The patch of the target that this antibody covers is mostly helical and thick with charge: lysines and glutamates alternate along it, with a few nonpolar side chains between them. The target is the flagellar protein FliT from Clostridium gasigenes, and the sequence shown may be one domain of it. FliT proteins are best known as chaperones in flagellar assembly. The binder is an antibody Fv, one heavy and one light variable domain.

Nothing here was measured at the bench: structures and binding effects alike are computed predictions.

Target sequence: MNLREILEKYKSVSLDLIKEIREEANTEELMKKRQQLLNKIVEIDLSKEEKIKIGKEFDILNLEKEVKEVIEEEQRKVKEEIRKITMKKQANRGYGANLNSINFFNTKV

Starting design: VH: QVQLVQSGAEVKKPGASVKVSCKASGYDFDDLDIHWVRQAPGQGLEWMGRIFPDDGSTKYAPRLQDRVTMTRDTSTSTVYMELSSLRSEDTAVYYCASIEFSPSYWGQGTTVTVSS VL: DVVMTQSPLSLPVTLGQPASISCKSSQSLLHRYGPQQLNWFQQRPGQSPRRLIYQASKRAPGVPDRFSGSGSGTDFTLKISRVEAEDVGVYYCLQSSVTRWLFGQGTRLEIK

Structure prediction before any mutation:
């Protein structure tokens, strides 16, 4: 795959991830796929500056901001539910989120 | 050019299993997403599931998830779809397909007939 | 559950006349970060499906320009400006994603 093909797929996977987070579905597979695509981007023989330029064409930074916002909103909802349950009776809830991808498309890798 | 070539027709009895192969060529196998779609006689297309060949991870249609298994063999660039506990309503043409890039690629179809 | 609904299911057309097929989604396909993943496929008798349109409006390579796709949100349309004899077959819309594919029921196009 060339960089543009990888970014098309990364964008598609990220949009599906946003839907899965909002639906409180299992997100593990799509978070793994996002990471695999990020690893392929790193392996592309282009300069970091050129990758950032093409990432801007795909609006990747704004996409990553939305992914982060959706994850953080879900985390706040879970924290509030845990607080309510702790005040009545103790309950445990699993919580999986991955925010590492935002750093890749920022100028700080 | 990408080619998807499927195994030949199968005739099975109710309760048996069938395993259909789909060999990919002309592209990096790990970069394809392979979907399976079936079509009963005179009916529309039904999505069965998808496999990522790079790590073998799968997602199945909820109606079939208890009976379908998808696997891959990276050394032969081949994916497999296995459907167990066959019933007469599983009689269909089974396709593998990849549409993530501009041209769509479909196998030629594999007819599976389930009869007593 | 998200449902893709096609209309009409049967479409008899006079040769050389236009044809139009509707696909409606029970959920909007709109989002702010890219094209809507709505596809149109043609299946001729006895053949594998072939993609005509991807991303709602883009023609796949080798598809004649008499085929066009349009629409947004929940409502999508495939148009054939002048139907030819080779256009006989069943047409499917598809909402594609990495987690699932959702097909419409199909529209059978016939020459009357």
């Amino acid at each position: 795959m060339n960089l543009r093909e990888i970014l098309e797929k990364y964008k598609s996977v990220s949009l599906d991830l946003i839907k899965e987070i909002r639906e409180e579905a299992n997100t593990e597979e799509l978070m793994k796929k996002r990471q695999q695509l990020l690893n392929k981007i790193v392996e592309i023989d282009l300069s970091k500056e050129e990758k950032i330029k093409i990432g801007k064409e795909f609006d990747i930074l704004n996409l990553e901001k939305e992914v982060k916002e959706v994850i953080e909103e879900e985390q706040r909802k879970v924290k509030e539910e845990i607080r309510k349950i702790t005040m009545k009776k103790q309950a445990n809830r699993g919580y999986g989120a991955n925010l590492n991808s935002i750093n890749f498309f920022n100028t700080k890798v | 050019q990408v080619q998807l070539v499927q195994s030949g027709a199968e005739v099975k009895k109710p309760g048996a299993s069938v395993k259909v192969s789909c060999k990919a060529s002309g592209y990096d196998f790990d970069d394809l997403d392979i979907h399976w779609v079936r079509q009963a006689p005179g009916q529309g297309l039904e999505w069965m599931g998808r496999i990522f060949p790079d790590d073998g991870s799968t997602k199945y249609a909820p109606r079939l998830q208890d009976r379908v298994t998808m696997t891959r063999d990276t050394s032969t660039s081949t994916v497999y779809m296995e459907l167990s506990s066959l019933r007469s309503e599983d009689t269909a043409v089974y396709y593998c397909a990849s549409i993530e890039f501009s041209p769509s690629y479909w196998g030629q179809g594999t007819t599976v007939t389930v009869s007593s | 559950d998200v449902v893709m609904t096609q209309s009409p299911l049967s479409l008899p057309v006079t040769l050389g006349q236009p044809a139009s097929i509707s696909c409606k989604s029970s959920q909007s396909l709109l989002h702010r970060y890219g094209p809507q993943q709505l596809n149109w496929f043609q299946q001729r008798p006895g053949q594998s499906p072939r993609r005509l349109i991807y991303q709602a409006s883009k023609r796949a390579p080798g598809v004649p320009d008499r085929f066009s796709g349009s629409g947004s949100g929940t409502d999508f349309t495939l148009k054939i400006s002048r139907v030819e004899a080779e256009d006989v077959g069943v047409y499917y819309c598809l909402q594609s994603s990495v987690t699932r594919w959702l097909f419409g029921q199909g529209t059978r196009l016939e020459i009357k």

Residues are numbered sequentially along each chain. In the starting model, the heavy chain sets acidic side chains against target lysines, and its Arg50 pairs with target Glu29. Heavy Phe52 and Phe101 add nonpolar surface. The light chain packs around target Leu15, Leu30 and Leu63. Each round changes one or more residues of the reference, the best design so far, and a change is carried forward only if the prediction improves.

## Round 1: heavy F52M

Heavy Phe52, in CDR-H2, packs against target Glu29 and Lys33. The change swaps its ring for a flexible, nonpolar chain. What would you expect F52M to do to the predicted strength of binding, if anything?

Prediction: weaken it, by a large margin. The reference stays as it is. The model finds no placement of the variant it can trust, so no new contacts can be read. Losing the broad aromatic face is a likely reason.

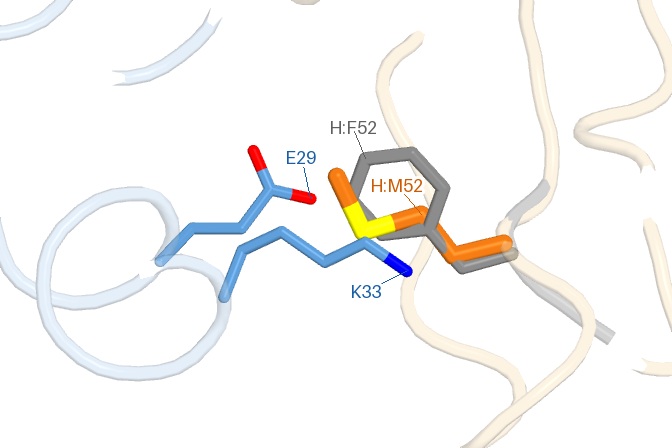
Heavy F52M laid onto the earlier design's pose, with the old side chain gray, the new one orange, and target Glu29 and Lys33 blue. Throughout, dashed lines are the polar contacts of just the one model drawn; the discussion ignores those that don't recur across predictions.

## Round 2: heavy D54N, heavy F101L, light H31R

Heavy Asp54 forms a salt bridge with target Lys33. Heavy Phe101, in CDR-H3, packs on target Met1 and Glu5, and light His31, in CDR-L1, packs on target Leu15. Can you tell me whether predicted binding gets worse or better with the three changes together?

Prediction: much worse, most likely. The reference is kept. The complex loses its well-defined pose, and the three effects can't be separated. One plausible contributor is D54N, which removes the negative charge facing Lys33.

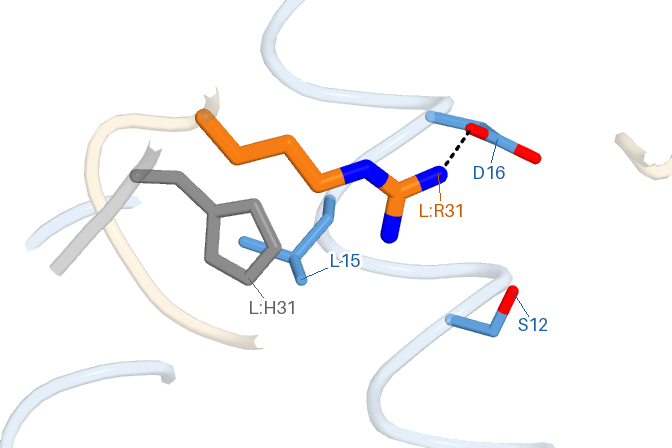
Light H31R beside target Ser12, Leu15 and Asp16.

## Round 3: heavy D54G

Here heavy Asp54 changes alone. Glycine has no side chain, so nothing is left to pair with target Lys33. Is predicted binding gained or reduced with D54G?

Prediction: reduced, and heavily. The reference doesn't move. Again the modelled interface can't be placed with confidence. With no other change to share the blame, the loss of the acidic side chain opposite a lysine is the probable cause.

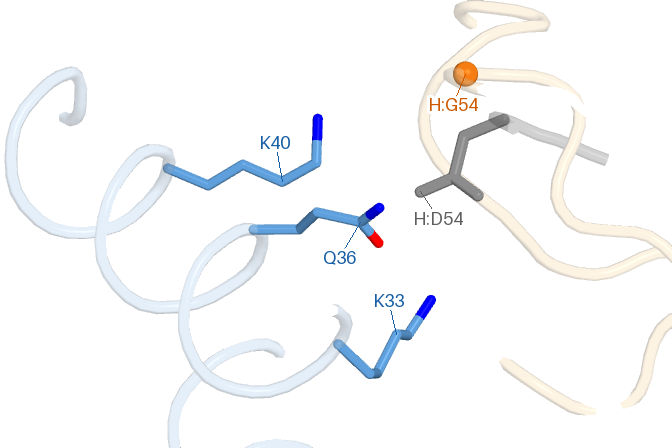
Heavy D54G beside target Lys33, Gln36 and Lys40.

## Round 4: heavy F52L

Back to heavy Phe52 and its packing on target Glu29 and Lys33, this time with leucine, which is nonpolar but smaller and not aromatic. Should I expect F52L to boost binding?

Prediction: no, expect a steep decline. The reference holds. No reliable arrangement emerges for the leucine. As with methionine, a nonpolar side chain without the ring seems not to be enough.

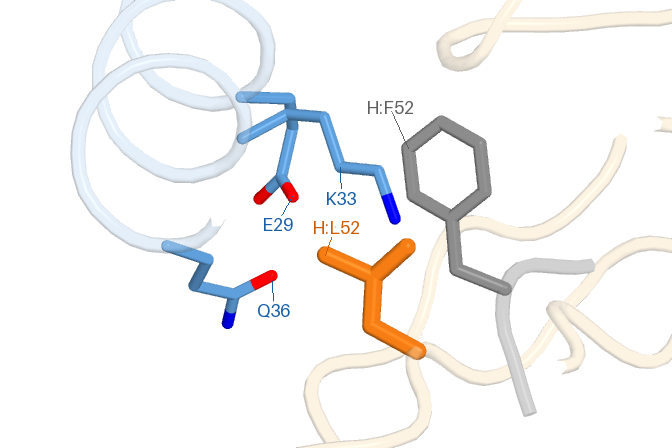
Heavy F52L beside target Glu29, Lys33 and Gln36.

## Round 5: heavy D30W, light R32Y, light Q95E

All three old residues sit at the edge of the interface. Heavy Asp30 makes slight contact with target Lys40, light Arg32 with target Glu66 and Glu69, and light Gln95 with target Lys19. Compare the triple variant with the reference: which is predicted to bind the target more tightly?

Prediction: the reference, by a wide margin, so it remains in place. The variant's pose is too uncertain to interpret, and no single change can be blamed. R32Y does give up a positive charge near two glutamates, which may contribute.

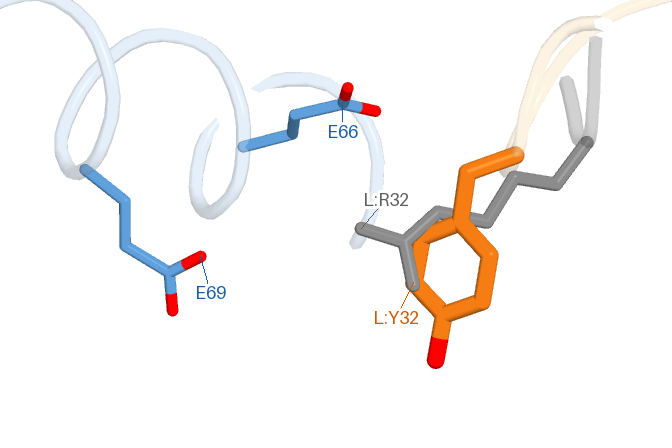
Light R32Y beside target Glu66 and Glu69.

## Round 6: heavy F52I, heavy D55E, heavy F101Y

Heavy Phe52 packs on target Glu29 and Lys33. Its neighbor Asp55 has a salt bridge with target Lys32 and a hydrogen bond to target Gln36. Heavy Phe101 rests on target Met1 and Glu5. Does this set of changes raise, lower, or preserve predicted binding?

Prediction: it lowers it greatly, and the reference is unchanged. The model can't settle on an interface. D55E keeps its charge, while F52I removes an aromatic ring where leucine and methionine also fare badly. That makes F52I a reasonable suspect, though not an isolated one.

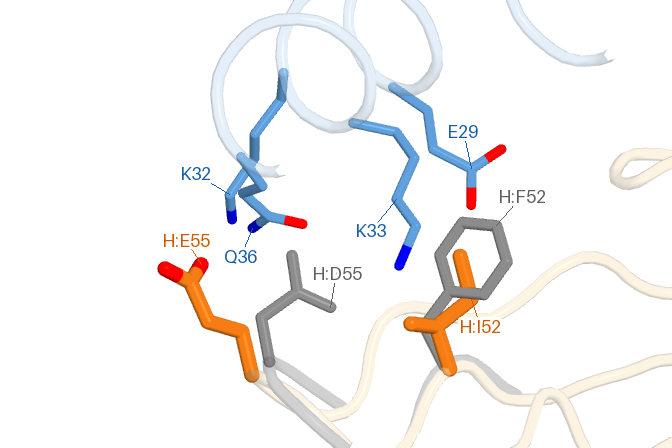
Heavy D55E and F52I laid onto the earlier design's pose, near target Glu29, Lys32, Lys33 and Gln36.

## Round 7: heavy D30N, light H31N, light S97I

Heavy Asp30 grazes target Lys40, light His31 packs on target Leu15, and light Ser97, in CDR-L3, lightly meets target Asp16. What would you expect the three changes to do to the predicted strength of binding, if anything?

Prediction: probably weaken it, and by a lot. The reference carries on. There is no dependable pose from which to read new contacts. Asparagine is smaller and more polar than histidine, a poorer partner for a leucine, but the other two changes may matter as much.

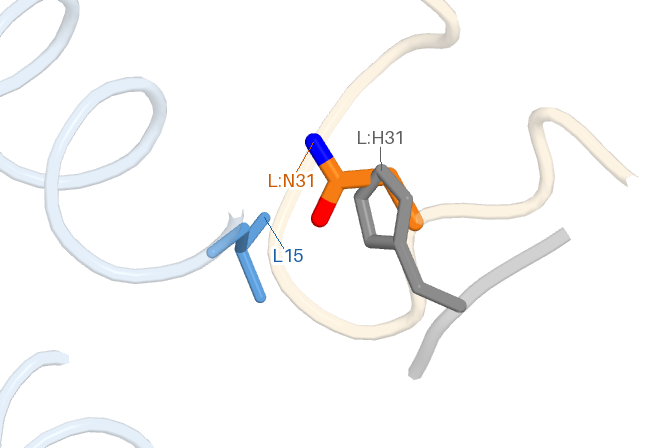
Light H31N beside target Leu15.

## Round 8: heavy P53A, light R32K, light Y33R

Heavy Pro53 has no steady contact with the target. Light Arg32 lies lightly against target Glu66 and Glu69. Light Tyr33 packs on target Asn62, Leu63 and Glu66, and its backbone hydrogen-bonds to target Lys11. Is predicted binding better or worse with all three changes?

Prediction: better, most likely. All three are carried forward into a new reference. Light Arg33 keeps the old contacts and adds salt bridges with target Asp59 and Glu66. Elsewhere, heavy Asp33 now also pairs with target Lys33, and heavy Asp55 packs on target Lys32. The added charge pairs may help, but the gain belongs to the set.

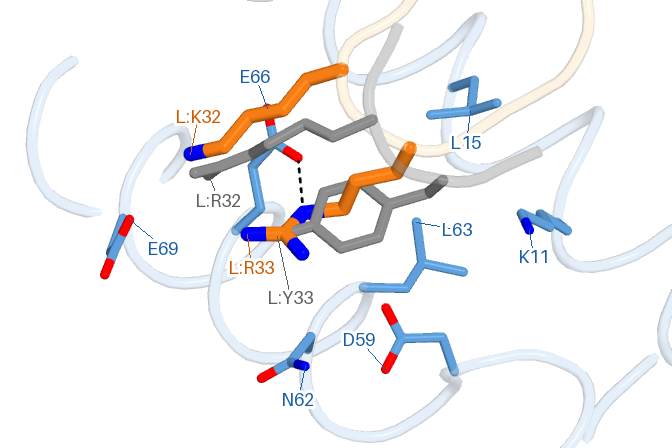
Light Y33R and R32K beside target Lys11, Leu15, Asp59, Asn62, Leu63, Glu66 and Glu69.

## Round 9: light R33Y

This change returns light position 33 to tyrosine while Ala53 and Lys32 stay. The arginine being replaced has its salt bridges with target Asp59 and Glu66, its packing, and its backbone hydrogen bond to target Lys11. Is predicted binding gained or reduced with R33Y?

Prediction: gained. The tyrosine version becomes the reference. Tyr33 still packs on target Asn62, Leu63 and Glu66, but the salt bridges and the backbone hydrogen bond go. Light Lys32 now forms a salt bridge with target Glu69, and heavy Phe52 packs on Glu29. These shifts may compensate, though the contacts alone don't settle why the balance is favorable.

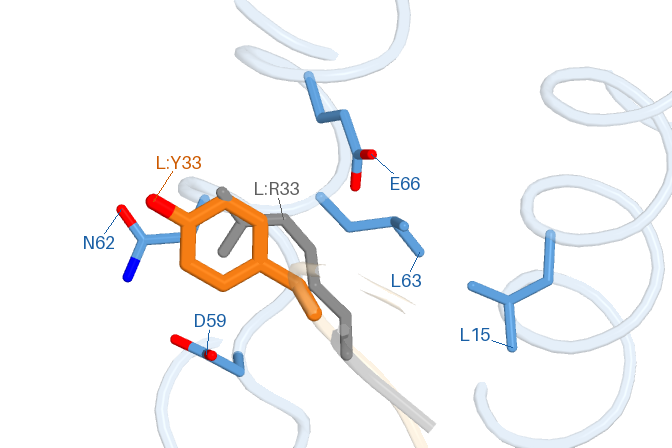
Light R33Y beside target Leu15, Asp59, Asn62, Leu63 and Glu66.

## Round 10: heavy Y27G, heavy F52L, light K32Y

Heavy Tyr27, in CDR-H1, packs on target Met1 and hydrogen-bonds to target Glu5. Heavy Phe52 packs on target Glu29 and Lys33. Light Lys32 packs on target Glu66 and pairs with Glu69. Should I expect this combination to boost binding?

Prediction: no, expect a sharp decline. The reference stays put. The modelled complex loses its definition. F52L is already predicted to be very harmful alone in the starting design, so it may be enough by itself, and the other two changes can't be judged separately.

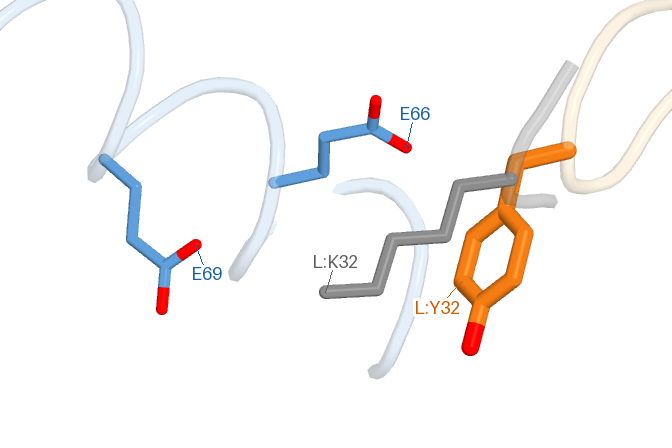
Light K32Y beside target Glu66 and Glu69.

## Round 11: heavy Y27A, heavy F52H, light H31N

Heavy Tyr27 and Phe52 have the same contacts as in the previous round, and light His31 packs on target Leu15. Compare the variant with the reference: which is predicted to bind more tightly?

Prediction: the reference does, by far, and it is retained. No trustworthy interface forms. Histidine is aromatic but smaller and more polar than phenylalanine, so it may not replace Phe52, though the companion changes blur the reading.

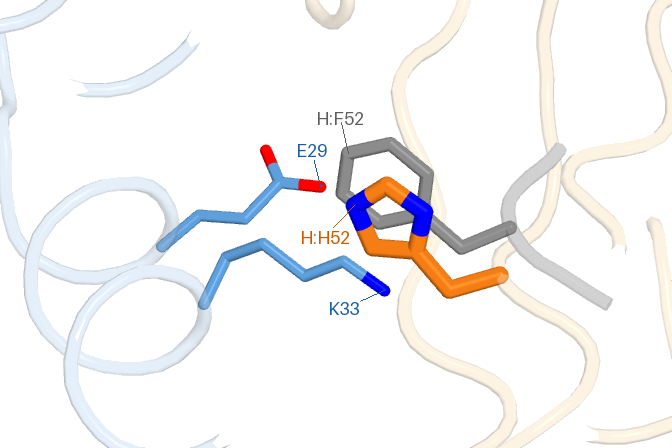
Heavy F52H beside target Glu29 and Lys33.

## Round 12: heavy A53P, heavy D54G, light T99S

A53P restores the original proline at a position without steady target contact. Heavy Asp54 pairs with target Lys33, and light Thr99 packs on target Leu30. Does the variant raise, lower, or preserve predicted binding?

Prediction: it lowers it severely. The reference is untouched. The model is left without a convincing pose. D54G removes the charge facing Lys33, and that change does heavy predicted damage alone in the starting design. Nothing here isolates A53P or T99S.

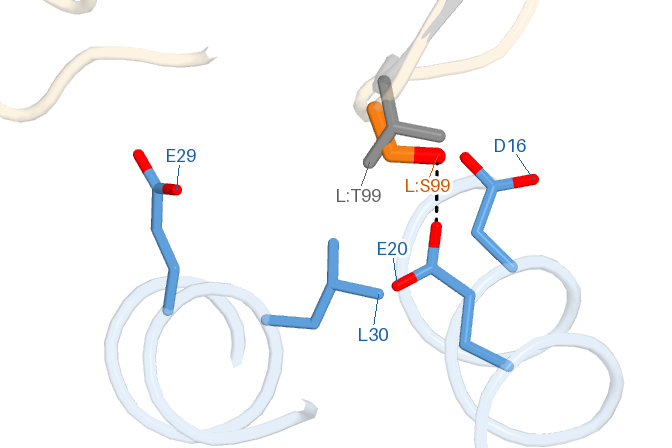
Light T99S beside target Asp16, Glu20, Glu29 and Leu30.

## Round 13: heavy D33E, heavy R50L, light S97V

Heavy Asp33 forms salt bridges with target Lys9 and Lys33, heavy Arg50 with target Glu29. Light Ser97 only brushes target Asp16. What would you expect these changes to do to the predicted strength of binding, if anything?

Prediction: weaken it drastically. The reference survives. The variant has no interpretable interface. R50L replaces a positive charge opposite a glutamate with a nonpolar chain, a likely cost, but one that can't be separated from its companions.

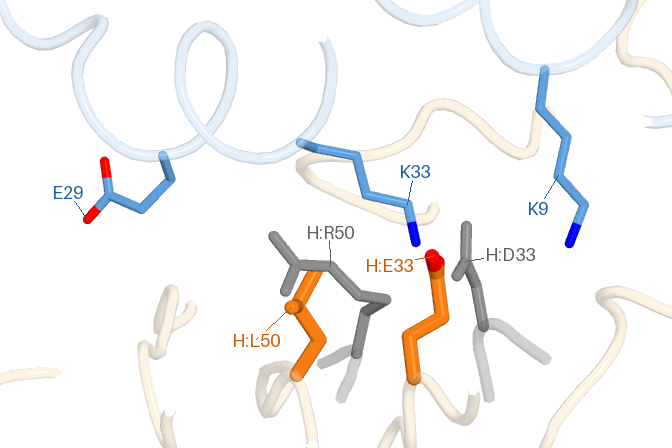
Heavy D33E and R50L beside target Lys9, Glu29 and Lys33.

## Round 14: heavy D54G, light Q37R, light T99P

Heavy Asp54 still faces target Lys33, light Gln37 lies lightly against target Ser12, and light Thr99 packs on target Leu30. Can you tell me whether predicted binding gets worse or better with this variant?

Prediction: worse, most likely, and by a large step. The reference remains. Where the chains should sit is unclear in the model. The lost charge at heavy 54 is again a sufficient-looking explanation, leaving Q37R and T99P unresolved.

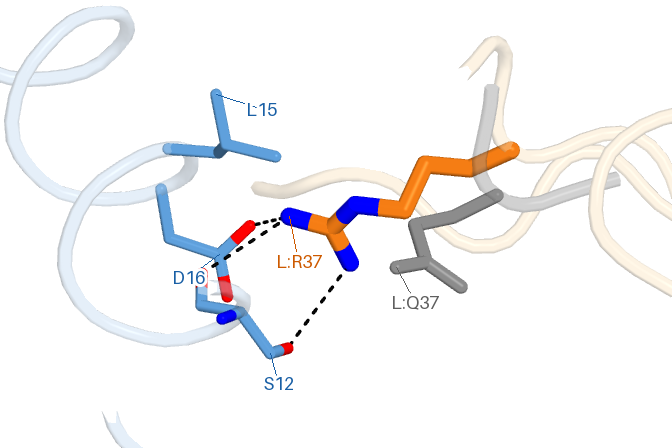
Light Q37R beside target Ser12, Leu15 and Asp16.

## Round 15: heavy D28T, heavy D55S, heavy S102T

Heavy Asp28 and Ser102 have no steady target contact. Heavy Asp55 has its salt bridge with target Lys32 and hydrogen bond to Gln36. Is predicted binding gained or reduced with the three changes?

Prediction: gained. All three join the reference. Ser55 keeps only a slight touch on target Gln36, and Thr28 and Thr102 still make no steady contact. The listed contacts don't explain the improvement, and it can't be assigned to one change.

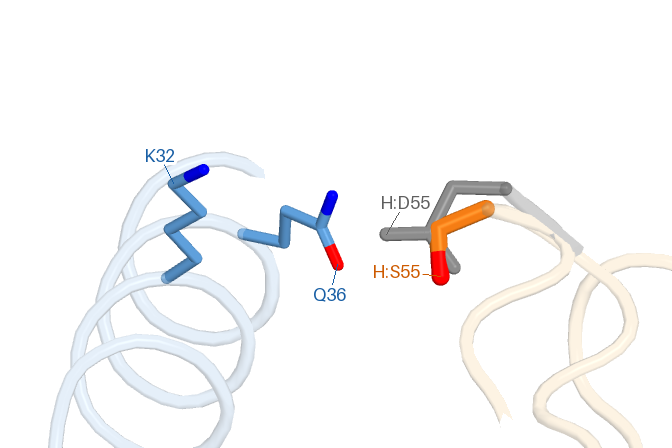
Heavy D55S beside target Lys32 and Gln36.

## The best design

The design from round 15 is the overall best, predicted to bind far better than the start. It carries heavy D28T, P53A, D55S and S102T with light R32K, and light 33 is tyrosine, as at the start. Its modelled interface earns only moderate confidence.

Final design: VH: QVQLVQSGAEVKKPGASVKVSCKASGYTFDDLDIHWVRQAPGQGLEWMGRIFADSGSTKYAPRLQDRVTMTRDTSTSTVYMELSSLRSEDTAVYYCASIEFTPSYWGQGTTVTVSS VL: DVVMTQSPLSLPVTLGQPASISCKSSQSLLHKYGPQQLNWFQQRPGQSPRRLIYQASKRAPGVPDRFSGSGSGTDFTLKISRVEAEDVGVYYCLQSSVTRWLFGQGTRLEIK

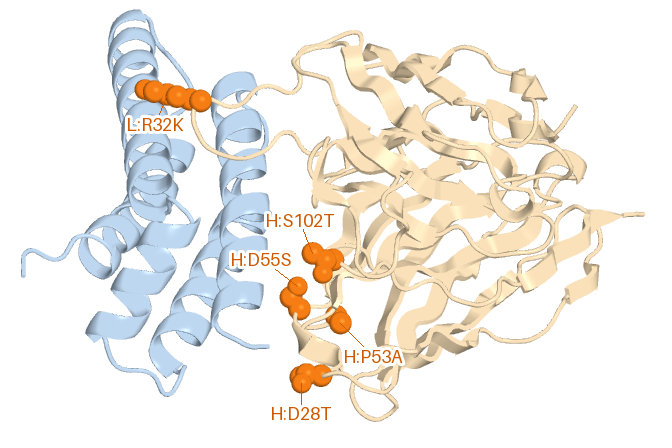
The whole final complex, target pale blue and binder pale orange, with side chains that differ from the start as orange spheres.

## What this target wants from a binder

The predictions favor matching the target's charges while keeping an aromatic anchor. The clearest lessons are at heavy 52 and 54, where single changes are tested. Position 52 wants phenylalanine against Glu29 and Lys33: leucine and methionine each fail alone, and isoleucine and histidine fail in company. Position 54 wants an aspartate facing Lys33. Glycine fails alone, and asparagine fails alongside other changes.

Not every salt bridge is worth defending. Heavy Asp55 gives way to serine within an improved set, and light Arg33 gives way to tyrosine with a gain of its own. At light 33, an aromatic side chain that packs on Asn62, Leu63 and Glu66 is preferred over arginine, at least with lysine at light 32. That neighbor suits a positive charge near Glu66 and Glu69. Both tyrosine trials there fail, but always with other changes.

Other advice is more tentative. Keeping heavy Tyr27 and Phe101 near Met1 and Glu5, heavy Asp33 near Lys9 and Lys33, heavy Arg50 opposite Glu29, and light His31 and Thr99 against Leu15 and Leu30 is sensible, since every set that alters them fares badly, yet none is tested alone. One loose end is light Arg100, which sits close to target Lys19 with the same charge. What to avoid, above all, is stripping the ring from heavy 52 or the negative charge from heavy 54.